# Pairing a minibinder with the strand of a thioesterase

An exposed β-strand poses a particular chemical problem. Its backbone offers hydrogen bonds only to a partner held at the right distance and angle, while the side chains around it mix rings, charges and greasy patches that all need accommodating. Here a 75-residue minibinder faces such a strand, with a nearby helix and loops, on a thioesterase family protein from Micrococcales.

Target: MRGGRPVDDEVLRLPVVDRGVVGTADIDFNDHMNVNVYLRILTTTTIRGLEYCGLGYDYAPRHQCGLFSVDHHARYLSELRLGAEYTTHVRLVEASSCGVRTVAMLRDVKRQRIACTLESLLLNVDHGTRKVTPFSPGIIERLNEAARAASELEWTTKGCDSIAVPGTLIAV

Starting binder: MYYVNVRDANGRRYTVPIPELALEIYFDRDGDLVVEHDGREVLRIERPDDDRPYRYSISRDRNAPPTAGIFFARR

All structures and binding outcomes here come from a structure prediction model, not from measurement.

At the start, binder L23 and I25 pair through their backbones with target Y76 and A74, and binder Y56 and I58 rest against target V35 and Y76. Every mutation is in the binder, and each design is compared with the parent, the best design so far.

## Y26L, R29L and F72L

These mutations are predicted to impair binding severely. L26 still meets target H73, but L29 drops the arginine's hydrogen bond to target D161, and L72 loses the ring's contact with target D71. Binder F27 also loses its bond to target S162. Any of these losses could matter.

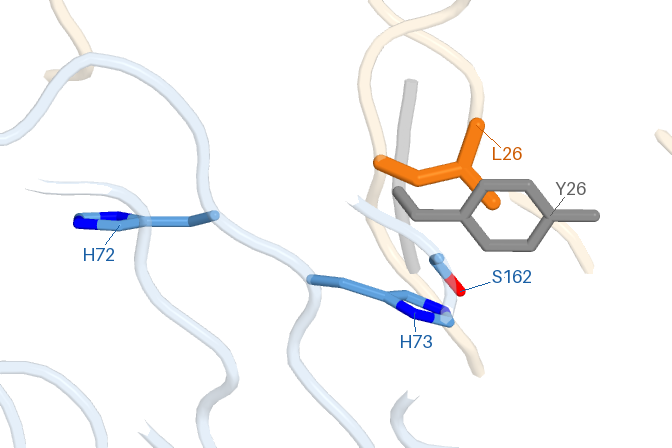
Y26L beside target H72, H73 and S162, with the old side chain gray, the new one orange and target residues blue. Only one of the repeated predictions is pictured each time, with dashes for its possible hydrogen bonds; the text follows the consensus of the predictions, so the two can differ.

## L23I

With L23I, the design is more likely to bind, by the model. Isoleucine keeps the backbone bond to target Y76 while giving up leucine's packing there. The contacts show no gain, but β-branched residues favor strands, so isoleucine may steady the pairing. L23I is carried forward.

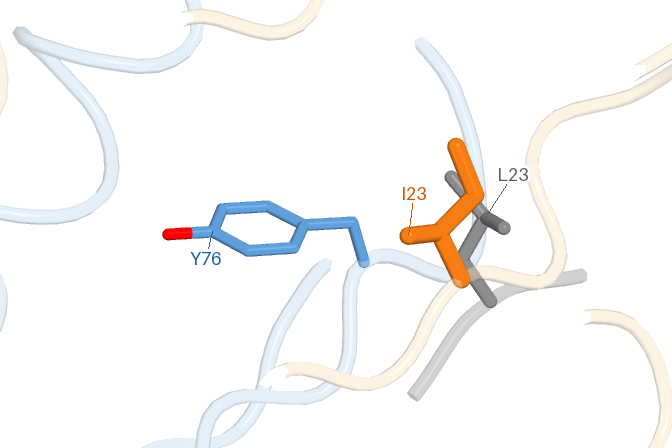
L23I next to target Y76.

## D61I

Predicted binding is essentially unchanged by D61I. The aspartate has no lasting partner, whereas isoleucine reaches target F29. Elsewhere, binder A73 loses its backbone bond to target V70, so gains and losses may cancel. The parent stays.

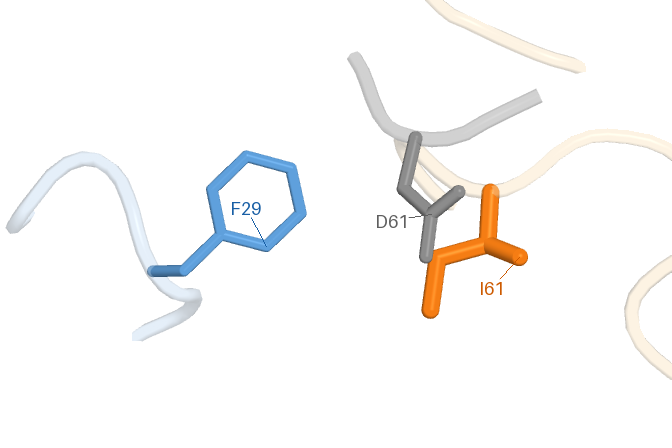
D61I next to target F29.

## I58P, R60V and A73P

This combination is far less likely to bind, and the model cannot place it reliably. In the parent, I58 covers target V35 and Y76, R60 forms a salt bridge with target E79, and A73 bonds to target V70's backbone. Valine has no charge and proline no amide hydrogen, so several explanations are plausible.

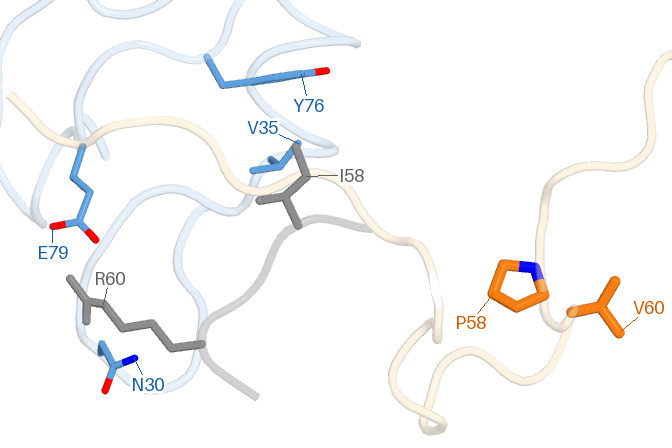
I58P and R60V laid onto the parent's pose, with target N30, V35, Y76 and E79.

## F72Y

F72Y is predicted to improve binding. The parent's phenylalanine only grazes target V70, while tyrosine settles against target D71. A ring with a polar tip may suit that acidic neighbor, although no new hydrogen bond appears. This design becomes the parent.

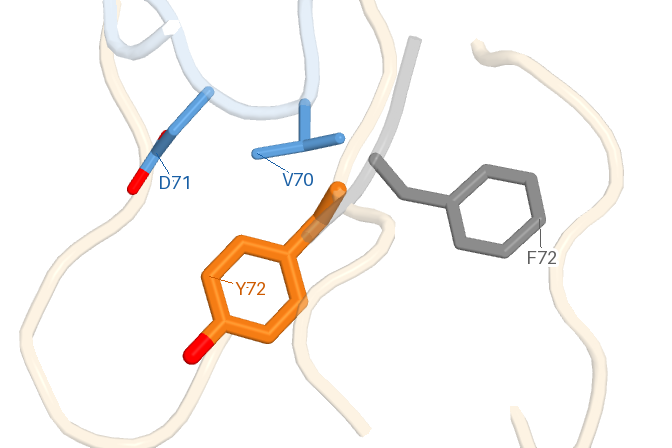
F72Y with target V70 and D71.

## E24S, Y26F and I70Q

Together these reduce predicted binding. Serine loses the glutamate's hydrogen bonds to target R2 and H73, F26 lacks the hydroxyl for bonding to target R2, and Q70 leaves target H72. Binder A73's backbone bond goes too. No single mutation can be blamed.

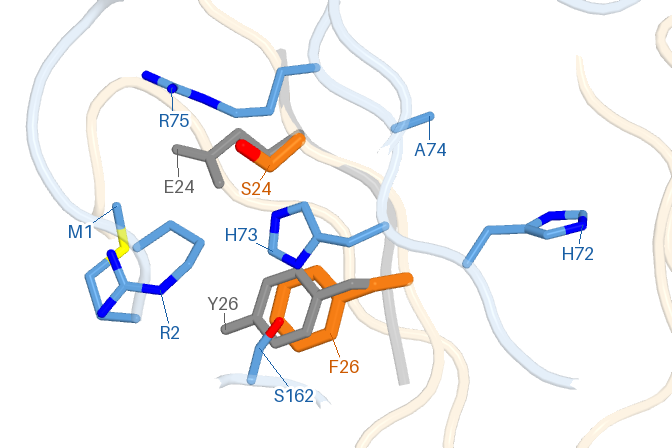
E24S and Y26F among target M1, R2, H72, H73, A74, R75 and S162.

## A22G

On its own, A22G sharply reduces predicted binding, and no dependable binding position emerges. The alanine lies against target L77. Glycine removes the methyl group and loosens the backbone, which this parent may be unable to offset.

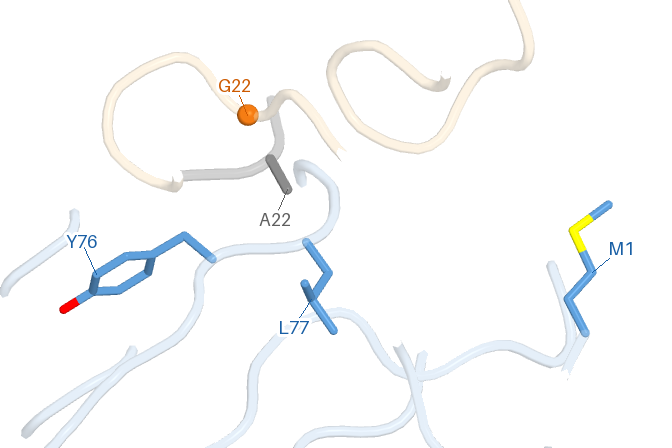
A22G with target M1, Y76 and L77.

## I58H

The model finds I58H much less likely to bind. Histidine still contacts target V35 and Y76, but the binder shifts, and its L21 and A22 let go of target L77. A flat, polar ring probably fits this hydrophobic patch less well than isoleucine.

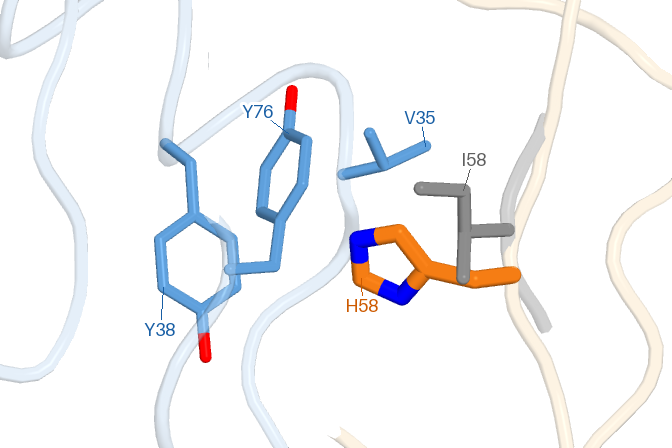
I58H beside target V35, Y38 and Y76.

## E24D, Y56L and I70A

These mutations are predicted to impair binding. D24 keeps the hydrogen bond to target H73 and forms a salt bridge with target R75. However, L56 gives up tyrosine's hydrogen bond and packing with target Y76, and A70 falls short of target H72. The smaller side chains may cost more than the salt bridge returns.

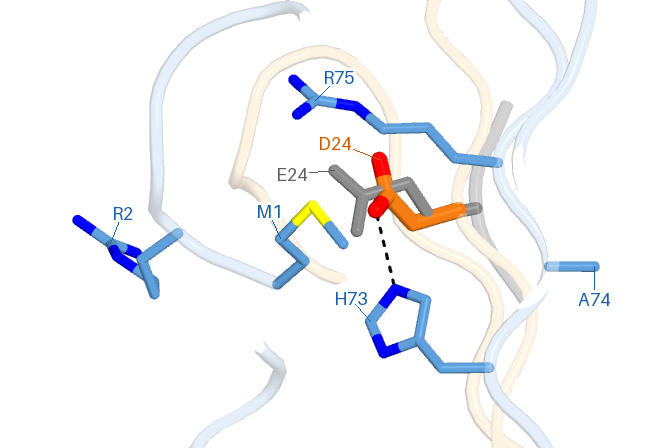
E24D with target M1, R2, H73, A74 and R75.

## A22G, D50S and A68L

Predicted binding is improved by this trio. Where A68 offered a backbone bond to target N36, leucine lays its side chain against N36 and L39 on the target's helix. G22 trades contact with target L77 for a backbone bond to target Y76, and binder F27 now pairs with target H72, extending the strand pairing. Position 50 has no lasting contact either way.

Since A22G alone was strongly unfavorable, its effect appears to depend on its companions. Leucine's reach is a tempting explanation, but it is not tested separately. All three mutations pass into the new parent.

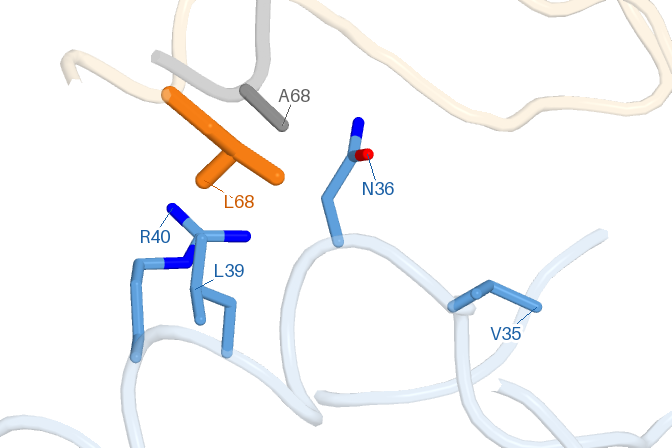
A68L beside target V35, N36, L39 and R40.

## E24S, F27L and I70P

By the model, this design is far less likely to bind. S24 loses the hydrogen bond to target H73. L27 and P70 both give up packing against target H72, and binder Y56 loses its hold there too. The contacts around that histidine seem to depend on one another.

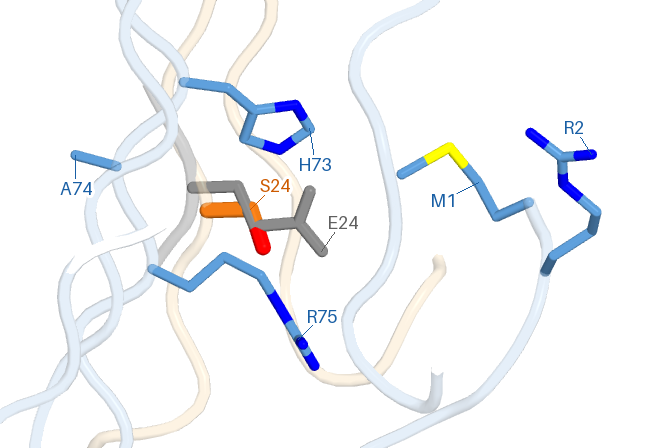
E24S with target M1, R2, H73, A74 and R75.

## I25L

I25L lowers predicted binding. Leucine keeps the backbone bond to target A74 but loses contact with target Y76, and binder F27 no longer pairs with target H72. As at position 23, β-branching may help hold the strand in shape.

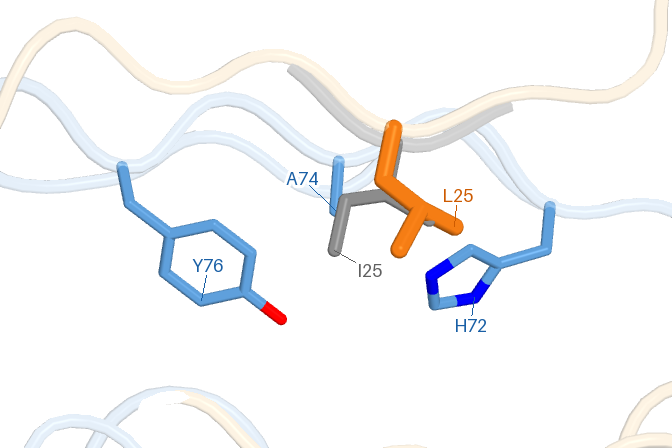
I25L among target H72, A74 and Y76.

## I23M

Predicted binding falls steeply with I23M. Methionine keeps the backbone bond and adds packing against target Y76, yet binder L21 leaves target L77 and F27 loses its backbone pairing. Both leucine and methionine pack against Y76 and fare worse than isoleucine, suggesting that strand geometry matters more here than that contact.

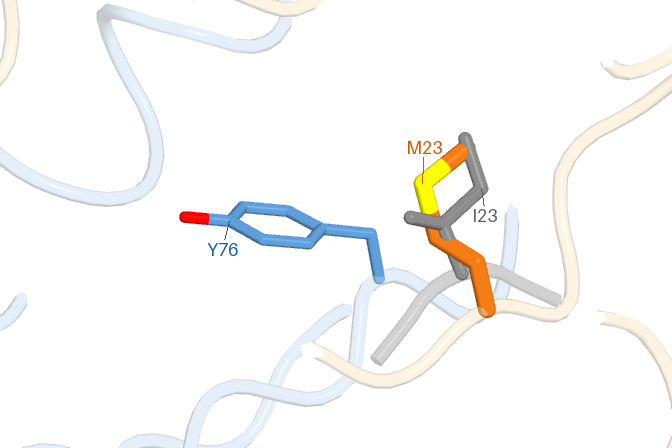
I23M next to target Y76.

## Y2N, E24S and I70L

These mutations are predicted to impair binding greatly. N2 loses tyrosine's contact with target V35 and its hydrogen bond to target E79. S24 still bonds to target H73 but leaves R75. L70 keeps touching target H72, although binder F27 loses its contacts there and Y56 its hydrogen bond. The damage cannot be apportioned.

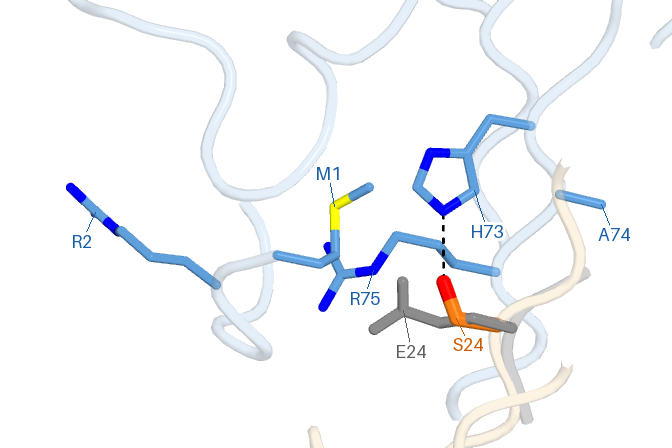
E24S among target M1, R2, H73, A74 and R75.

## Y56D

Y56D makes binding far less likely, and the model finds no trustworthy arrangement. The tyrosine both hydrogen-bonds to and nestles against target H72 and Y76. Aspartate is probably too short to span them, and would put a charge among the rings.

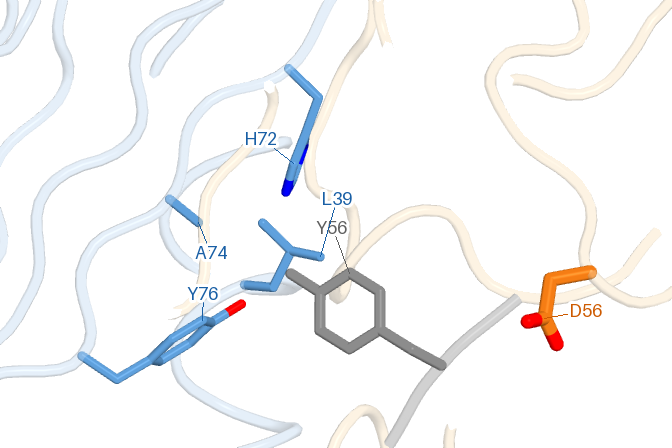
Y56D laid onto the parent's pose, with target L39, H72, A74 and Y76.

## I70M

A large drop in predicted binding follows I70M. Methionine still meets target H72, but binder F27 loses its contacts with that histidine and Y56 its hydrogen bond, as in the design containing I70L. Isoleucine's compact branch may keep these neighbors in position.

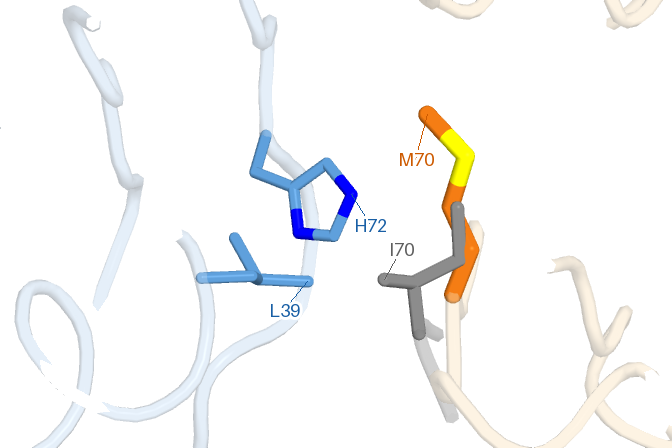
I70M beside target L39 and H72.

## L21V, Y26W and R74S

This set is much less likely to bind, with the binder's placement left uncertain. In the parent, L21 spans target V35 and Y76 through E79, Y26 leans on target H73, and R74 forms a salt bridge with target D71. Shortening the leucine, enlarging the ring or removing the charge could each contribute.

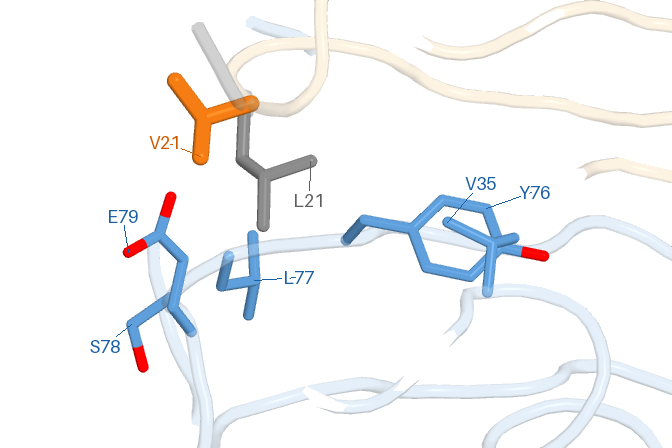
L21V with target V35, Y76, L77, S78 and E79.

## L21Y, T67I and L68F

Predicted binding is greatly reduced here. Y21 keeps target L77 through E79 but loses V35 and Y76. F68 retains target L39 without N36, and I67 loses threonine's faint contact with target N36. The rings may fit less snugly than the leucines, though neither is tested alone.

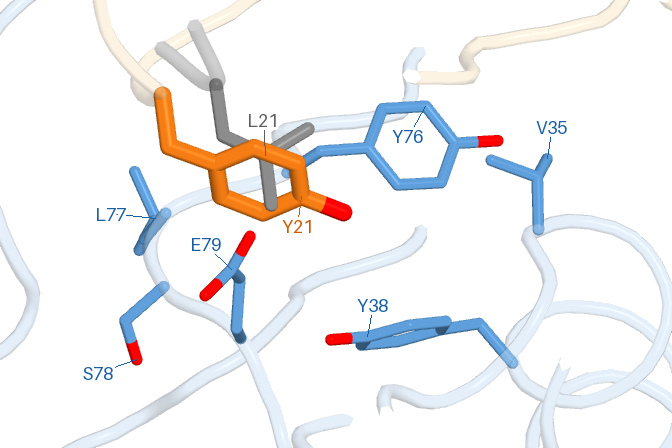
L21Y among target V35, Y38, Y76, L77, S78 and E79.

## What this target wants

The best design carries A22G, L23I, D50S, A68L and F72Y. It is far more likely to bind than the start, by the model, and its interface is confidently predicted.

Final binder: MYYVNVRDANGRRYTVPIPELGIEIYFDRDGDLVVEHDGREVLRIERPDSDRPYRYSISRDRNAPPTLGIFYARR

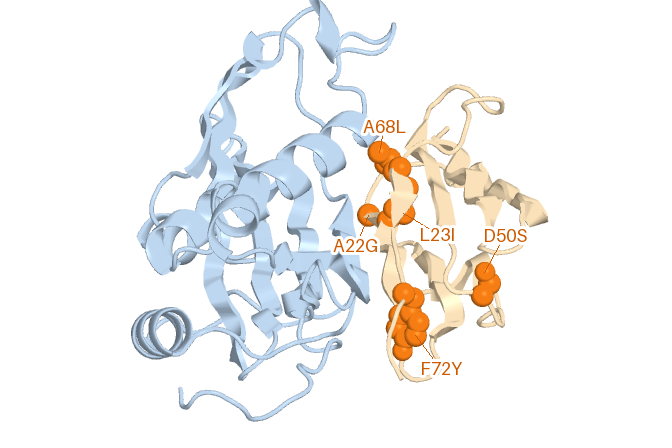
The final complex, with the target pale blue, the binder pale orange and side chains that differ from the start as orange spheres.

The predictions favor a binder strand, residues 22 to 27, paired with target H72, A74 and Y76, with β-branched isoleucine at 23 and 25. Around it, they favor tyrosine at binder 56 bridging target H72 and Y76, isoleucine at 58 over target V35 and Y76, isoleucine at 70 against target H72, and tyrosine at 72 beside target D71.

Other features are supported only by combined mutations: leucines at binder 21 and 68, aromatic residues at 2, 26 and 27, glutamate at 24 near target R75, and arginines at 60 and 74 facing target E79 and D71.

The predictions disfavor methionine at binder 23 or 70, aspartate at 56, histidine at 58, and glycine at 22 without its accompanying mutations. They also warn against judging a mutation by its own contacts, since a side chain can keep its partner while its neighbors lose theirs.